Target, the bacterial UPF0102 protein ENI12_03475: MKILGDRGEDAAVRFLKKKGCQIVKRNWRSQAGEVDIIAQDGETLVFVEVKSRGSGSYVSAAESVDARKQKRITRAALIYISSLKDPEGPPLVRFDVICVSGGLKPKVEEHIADAFAMDG

Starting binder, a nanobody (VHH) of 116 residues: QVQLVESGGGLVRTGGSLRLSCAASGSVPRYSRLKWYRQAPGLQREWIATIWSKDVVLYASSVEGRFTGSRENEETVYLYLNNLEPEDTAVYYCEVTERRSPRAYWGQGTQVTVSS

Folding the sequences together gives this model.
Amino acid sequence: MKILGDRGEDAAVRFLKKKGCQIVKRNWRSQAGEVDIIAQDGETLVFVEVKSRGSGSYVSAAESVDARKQKRITRAALIYISSLKDPEGPPLVRFDVICVSGGLKPKVEEHIADAFAMDG
Amino acid sequence: QVQLVESGGGLVRTGGSLRLSCAASGSVPRYSRLKWYRQAPGLQREWIATIWSKDVVLYASSVEGRFTGSRENEETVYLYLNNLEPEDTAVYYCEVTERRSPRAYWGQGTQVTVSS
Repeated sequence: MKILGDRGEDAAVRFLKKKGCQIVKRNWRSQAGEVDIIAQDGETLVFVEVKSRGSGSYVSAAESVDARKQKRITRAALIYISSLKDPEGPPLVRFDVICVSGGLKPKVEEHIADAFAMDG
Repeated sequence: QVQLVESGGGLVRTGGSLRLSCAASGSVPRYSRLKWYRQAPGLQREWIATIWSKDVVLYASSVEGRFTGSRENEETVYLYLNNLEPEDTAVYYCEVTERRSPRAYWGQGTQVTVSS
């Protein structure tokens, strides 16, 4: 079933593609957590969390991804990176947050590049 | 001017241990991670570990379980080499990459020699 969250993620994907990113993976799951979108931005592998503000929400993008969620995303990213088995080691890595409007036709409202670090 | 300095190399017997360090001299830009590489005579450079933080480290399979990386602070990173084998003989290099930039800085290397 294509739910409202899926439409927000679709909007984020279109936004990232317009910015020149290549979409590598969507809704990637690991034992440590999930990543909504994995994208390639030049030489940098970008792990993207998509957040919906919902009706009446005023929480900033930075406040919407708390420390517990950041740890889960970071650990999932490490598992993904390890699976690449790149002989030169892991690529450059970045964690982004994209906020989308709620409702039936979500739009990207905010993109915070490098929103948090790989601190685990 | 930024310089990375590796130290702690030396001659050690098979089964021995060493602690390598990578320290910055001068004003170091904030960097996203530090990588350790090694190069044995006649071979291509081999990635061995990447350290982002004290608790976030990734190792090559060739050294996993024997080598341990840790980051003490923004300026100093260690690589503990345990259960060394002659095949670990190499010059060990550290490399850092600036955050949000592809600019990289390299050290000059420290020699590790493991005798049988």

The site on the target took in a helix (L78, I81, S82), a loop running from D86 to L92, strand residues T44, V93 and R94, and the C-terminal stretch from D114 to G120. It offered hydrophobic side chains and exposed backbone, with charged residues among them. Residues are numbered sequentially along each chain, so the nanobody's numbers follow no antibody scheme.

In the starting design, the binder's K35 in CDR1 hydrogen-bonded to the backbone of target E88 and P90, and its framework W47 lay against E88, G89 and P90. In CDR2, T50, W52 and L58 gathered around target P90, while W52 and V56 reached L78 and M118. In CDR3, T97 rested on target L92, and R99 and R100 formed salt bridges with D114.

All structures and binding outcomes described here came from computational prediction, and none was measured. Each trial applied one or more swaps to the template, meaning the best design so far, and was compared with it.

## Trial 1: L58Y

The binder's L58, in CDR2, sat against target L78, S82 and P90. Replacing it with tyrosine was expected to hurt binding severely, and the template was kept. The complex could not be modelled reliably, so there were no new contacts to read. A long, rigid aromatic side chain may have fitted less well than leucine between the helix and the loop.

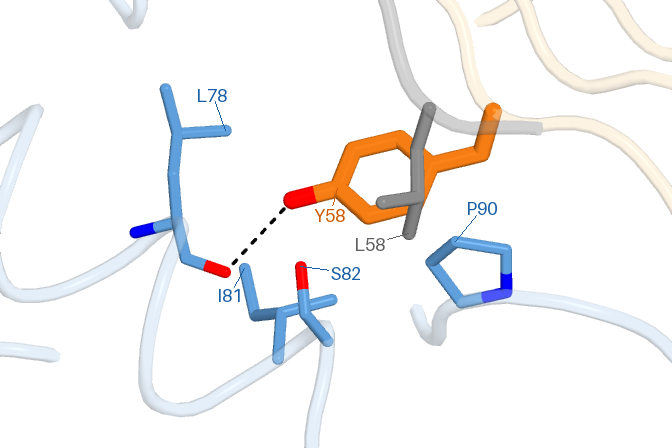
L58Y is shown near target L78, I81, S82 and P90, with the old side chain in gray, the new one in orange and the target's residues in blue. Throughout, dashed lines are the polar contacts of just the one model drawn; only those that persist from model to model count as bonds in the text.

## Trial 2: W52F+S53T+R99V

In CDR2, W52 covered target L78, P90 and M118, and S53 grazed D119. In CDR3, R99 paired with target D114. The combination was expected to hurt badly and was dropped. No trustworthy binding arrangement emerged. A smaller ring, an added methyl group and a lost charge had arrived together, so the loss could not be assigned to any one of them.

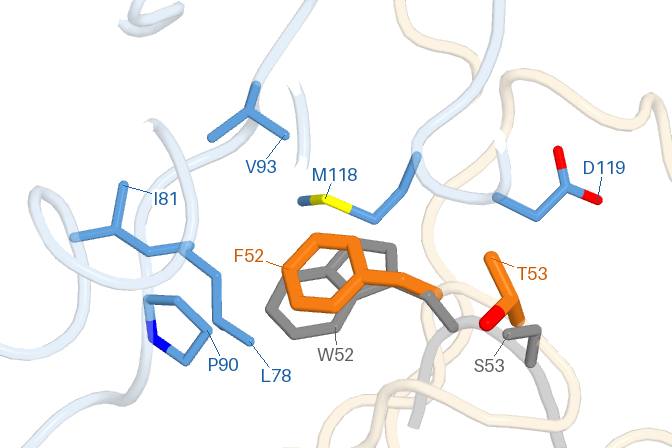
W52F and S53T are shown with target L78, I81, P90, V93, M118 and D119.

## Trial 3: S32Y+K35R+R100F

In CDR1, S32 brushed target L92, and K35 bonded to the backbone of E88 and P90. In CDR3, R100 lay against target D114 and formed a salt bridge with it. These swaps were expected to hurt, and the template stood.

Y32 found no lasting partner, and R35 only skimmed E88 and P90. F100 rested on target R94 and D114 but had no charge for a salt bridge. Elsewhere, the binder's R33 gained a hydrogen bond to the P91 backbone, and L58 lost contact with S82. The lost polar bonds at positions 35 and 100 plausibly outweighed the gains.

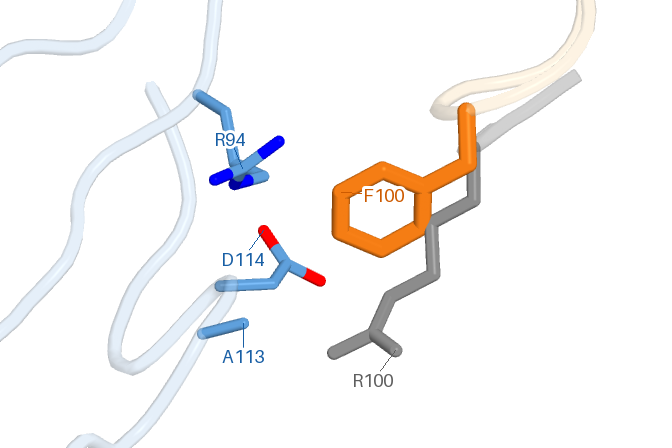
R100F is shown beside target R94, A113 and D114.

## Trial 4: T50N+R100P+S101W

T50 in CDR2 touched target P90. In CDR3, R100 engaged D114, while S101 had no regular contact with the target. A large loss of binding was expected, so none of the swaps was kept. The binder's placement was too uncertain to interpret. Proline removes arginine's charge and restricts the backbone, which might have disturbed CDR3, but the asparagine or the bulky tryptophan could also have been responsible.

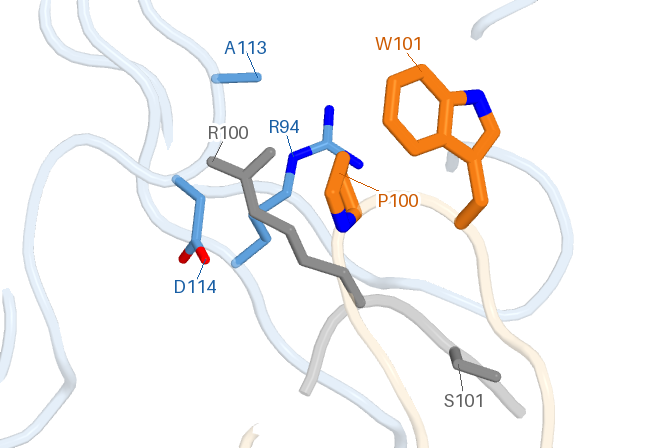
R100P and S101W are shown near target R94, A113 and D114.

## Trial 5: K35Y+S53T+R99Y

K35 bonded to the target loop's backbone, S53 lightly touched D119, and R99 made a salt bridge with D114. This set was expected to hurt heavily, leaving the template unchanged. Again the modelled complex was unreliable. Lysine's flexible chain and charged tip suit backbone carbonyls, and tyrosine may have been a poor substitute, although its effect could not be separated from the others.

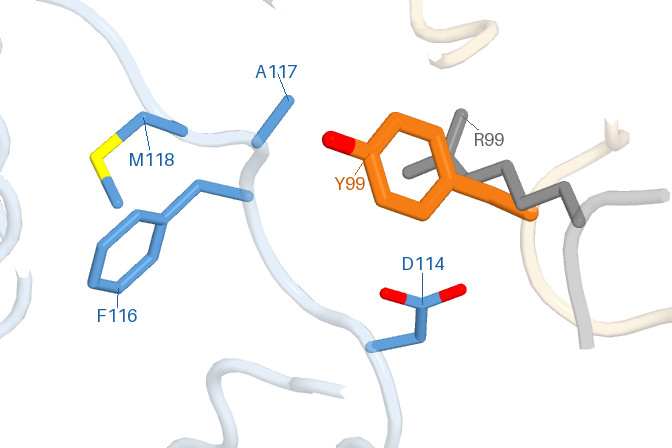
R99Y is shown with target D114, F116, A117 and M118.

## Trial 6: R99V

Here the only change was to R99, the CDR3 arginine paired with target D114. Predicted binding stayed about the same, and the swap was not adopted. V99 made only glancing contact with D114, and the neighbouring R100 stopped packing against that residue but kept its salt bridge. The charge at position 99 therefore seemed dispensable, perhaps because R100 already complemented the aspartate. R99V alone could not account for the loss in trial 2.

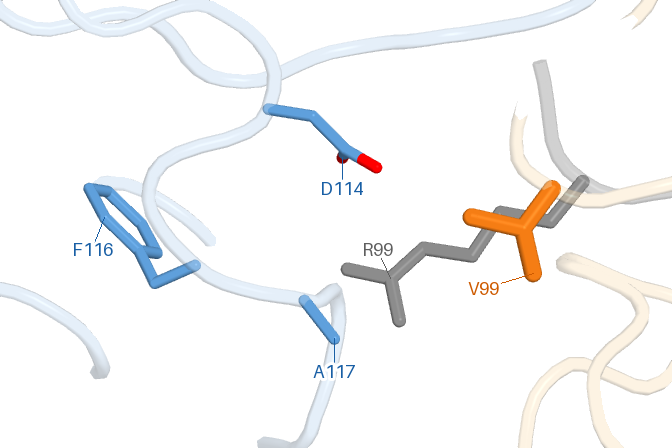
R99V is shown near target D114, F116 and A117.

## Trial 7: R33Q+E98S+R99V

R33 in CDR1 skimmed target P90, P91 and L92. In CDR3, E98 had no consistent target contact, and R99 paired with D114. Together the swaps were expected to help, and this design became the template.

Q33 settled against target L92, S98 touched it lightly, and V99 now packed on L92, R94 and D114, although R100 again gave up its packing on D114. Shorter, uncharged side chains probably let the binder close around the hydrophobic L92. Since R99V alone had been neutral, the gain needed R33Q, E98S or both, possibly in cooperation with the valine.

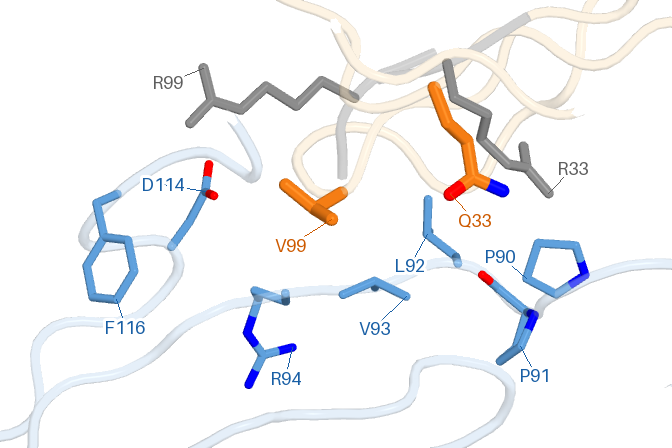
R99V and R33Q are shown with target P90, P91, L92, V93, R94, D114 and F116.

## Trial 8: R30H+S32G+L58P

Neither R30 nor S32 in CDR1 held a stable contact with the target, whereas L58 lay on S82 and P90. The swaps were expected to hurt greatly and were discarded. No dependable complex was obtained. Proline has less reach than leucine and lacks a backbone hydrogen-bond donor, so it may have distorted the end of CDR2. The CDR1 changes could have contributed by altering that loop's shape.

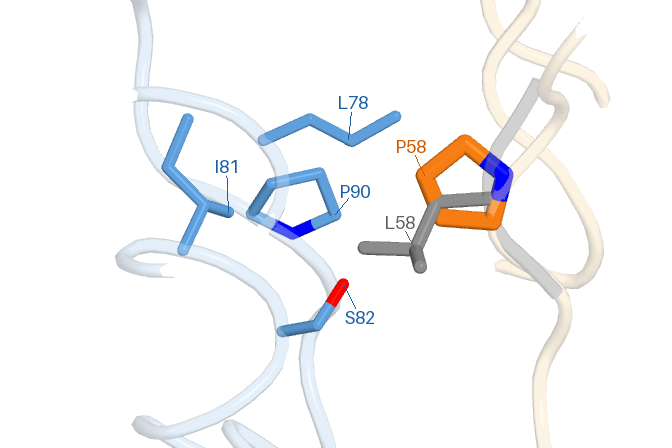
L58P is shown near target L78, I81, S82 and P90.

## Trial 9: L58N

L58, still in contact with target S82 and P90, was exchanged for a polar residue of similar size. The expected effect was to hurt binding, so leucine stayed. N58 hydrogen-bonded to S82 and remained against P90, but the binder's W52 lost its packing on target L78. The new bond apparently did not repay the loss of hydrophobic contact, since an amide must give up its bonds to water on entering an interface.

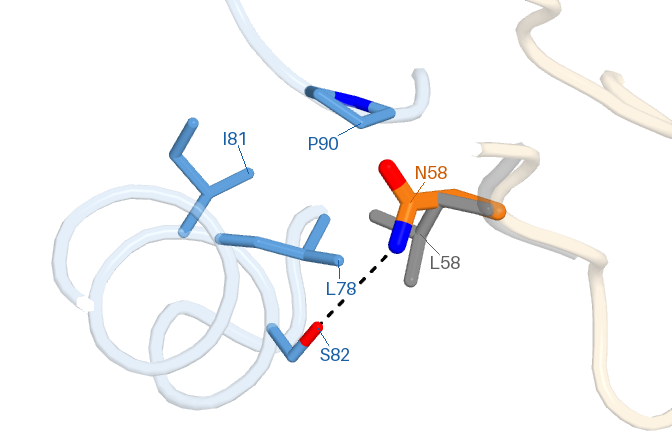
L58N is shown with target L78, I81, S82 and P90.

## Trial 10: S32T+W52Y+V99I

S32 had no steady partner. W52 covered target L78, P90, V93 and M118, and V99 met L92, R94 and D114. Though chemically conservative, these swaps were expected to hurt, and the template was retained.

T32 stayed clear of the target. Y52 traded L78 for I81 and hydrogen-bonded to the P91 backbone, and the binder's L58 also reached I81. I99 kept L92 and R94 but no longer packed on D114. The lost contacts with L78 or D114 may have mattered, but the mix of gains and losses gave no clear explanation.

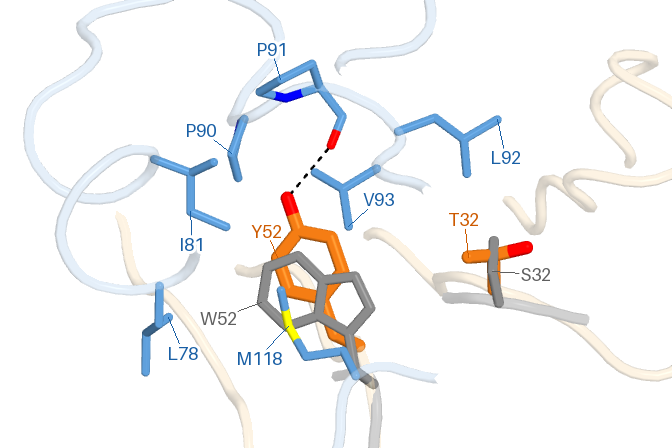
W52Y and S32T are shown with target L78, I81, P90, P91, L92, V93 and M118.

## Trial 11: V56G

V56 in CDR2 pressed against target L78, M118 and D119. Removing its side chain was expected to help, and V56G joined the template. G56 kept only faint contact with those residues and with G120. The contacts alone did not explain the gain. Valine may have crowded the target's C-terminal stretch, or glycine may have allowed CDR2 a more comfortable turn.

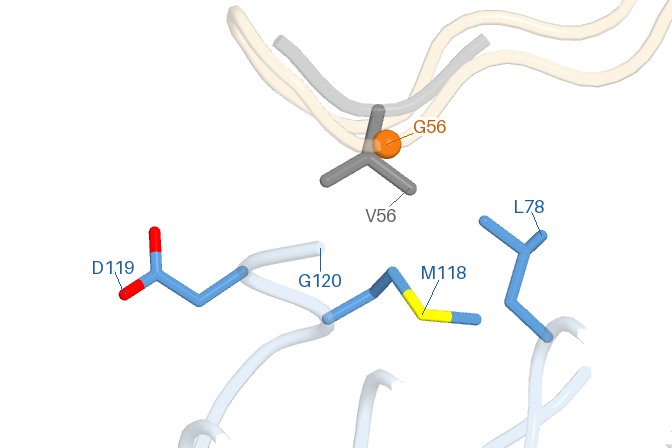
V56G is shown near target L78, M118, D119 and G120.

## Trial 12: S53T+K54G+L58Y

In CDR2, S53 brushed target M118, D119 and G120, K54 had no persistent contact, and L58 rested on S82 and P90. The changes were expected to hurt substantially, and none was carried forward.

T53 grazed target A117 and M118, G54 grazed M118 and D119, and Y58 still touched S82 and P90. These contacts revealed little about so large a loss. L58Y was a likely contributor, given its result alone in trial 1. S53T had also appeared only in strongly disfavored designs, but never by itself.

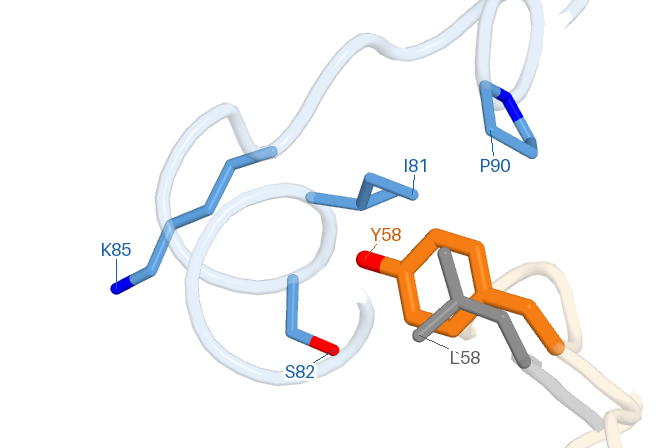
L58Y is shown with target I81, S82, K85 and P90.

## Trial 13: V99F

V99 in CDR3 nestled against target L92, R94 and D114. With phenylalanine in its place, binding was expected to suffer greatly, so valine remained. F99 touched R94 and D114 but lost L92, and the binder's R100 lost a hydrogen bond to the D114 backbone. The ring was probably too bulky to sit as valine had, and shifted its neighbour as well.

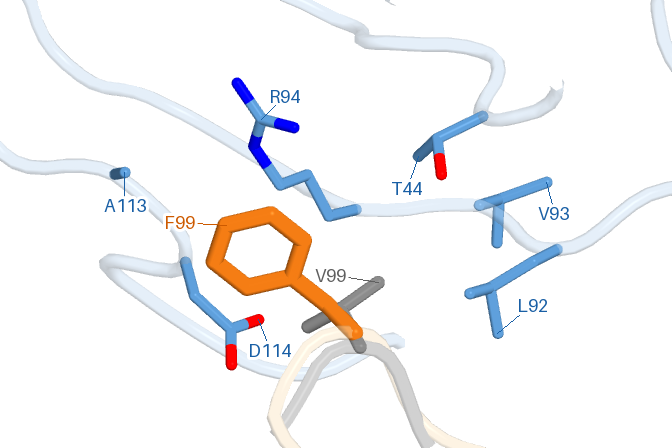
V99F is shown among target T44, L92, V93, R94, A113 and D114.

## Trial 14: W52F+K54G+T97S

W52 lay across target L78, P90, V93 and M118. K54 had no regular partner, and T97 in CDR3 just reached L92. The set was expected neither to help nor to hurt appreciably, and the template stayed.

F52 kept the tryptophan's contacts and added I81, while S97 still brushed L92. The backbones of G54 and the binder's D55 hydrogen-bonded to that of target M118. D55 also bonded to the G120 backbone, and S53 packed on A117. Phenylalanine thus seemed tolerable in this company, but the extra contacts brought no predicted advantage, perhaps because ordering a flexible tail has its own cost.

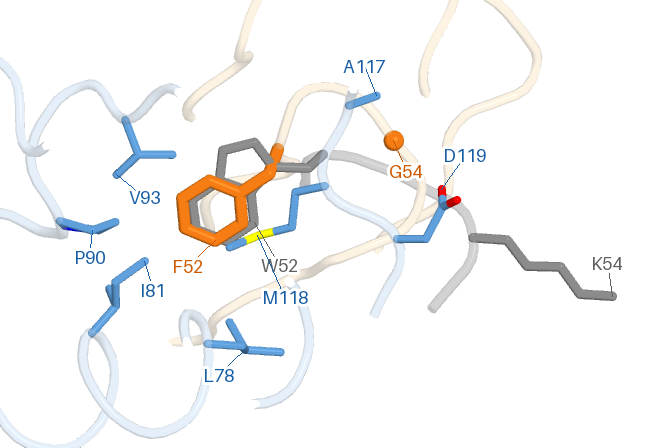
W52F and K54G are shown with target L78, I81, P90, V93, A117, M118 and D119.

## Trial 15: V57I

V57 in CDR2 had only marginal contact with target L78. Lengthening it to isoleucine was expected to make little difference, and the swap was left out. I57 touched L78 just as lightly, which suggested that this side chain lay at the edge of the interface.

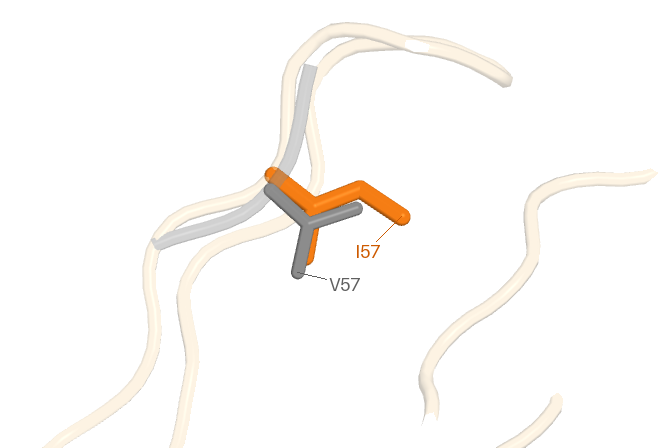
V57I is shown with no target residue near enough to be drawn.

## Trial 16: Y31I+S53D+S98P

Y31 in CDR1 lay against target D114, F116 and A117. S53 skimmed M118, D119 and G120, and S98 skimmed L92. These swaps were expected to hurt sharply and were not kept.

I31 and P98 held no stable target contacts, and D53 sat against target D119, bringing like charges together. The binder's T97 gained packing on L92, but V99 lost L92 and R94, and R100 lost its salt bridge with D114. The missing aromatic ring, charge repulsion and a proline-distorted CDR3 were all plausible causes.

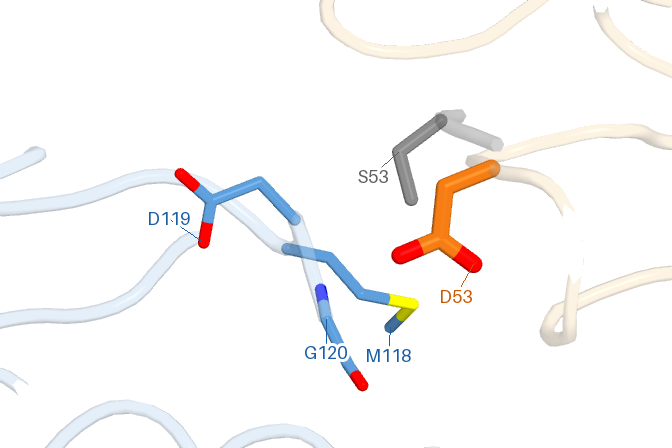
S53D is shown near target M118, D119 and G120.

## The final design

The best design was the template from trial 11, carrying R33Q+V56G+E98S+R99V. It was expected to bind far better than the starting nanobody, and its interface was modelled with confidence.

Final sequence: QVQLVESGGGLVRTGGSLRLSCAASGSVPRYSQLKWYRQAPGLQREWIATIWSKDGVLYASSVEGRFTGSRENEETVYLYLNNLEPEDTAVYYCEVTSVRSPRAYWGQGTQVTVSS

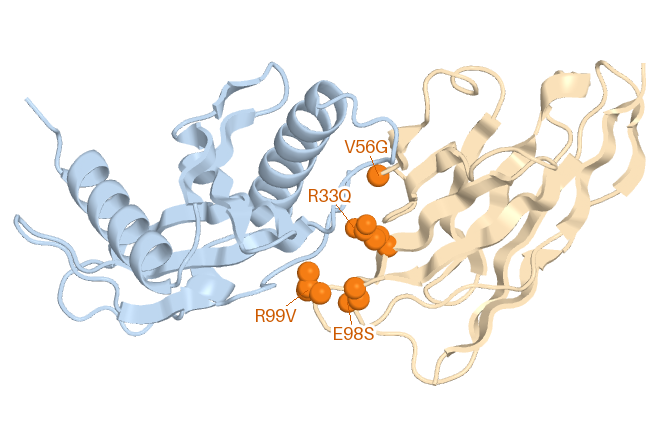
The whole final complex is shown with the target in pale blue, the binder in pale orange and the side chains that differ from the start as orange spheres.

## What the predictions favored

Around target P90 and the adjoining helix, the predictions favored a largely hydrophobic surface made by the binder's W47, T50, W52 and L58, with K35 bonding to the loop backbone. Position 52 suited an aromatic ring, and phenylalanine was tolerated in one combination. Position 58 preferred leucine: tyrosine and asparagine were each expected to hurt on their own, and proline did so in company. Glycine was favored over valine at 56.

Near target L92 and R94, the favored arrangement was Q33, S98 and a compact V99, adopted as a group. Toward the target's C-terminus, Y31 supplied an aromatic face for D114, F116 and A117, and R100 supplied a positive charge for D114. The case for keeping Y31, K35, T50 and R100 rested on their contacts and on combined swaps, so it was less direct.

The clearest things to avoid were a bulky ring at 58 or 99 and a polar amide at 58. Prolines in CDR2 or CDR3, and threonine or aspartate at 53, appeared only in strongly disfavored combinations. Added hydrogen bonds did not reliably improve predicted binding, and the swaps that were kept all made side chains smaller.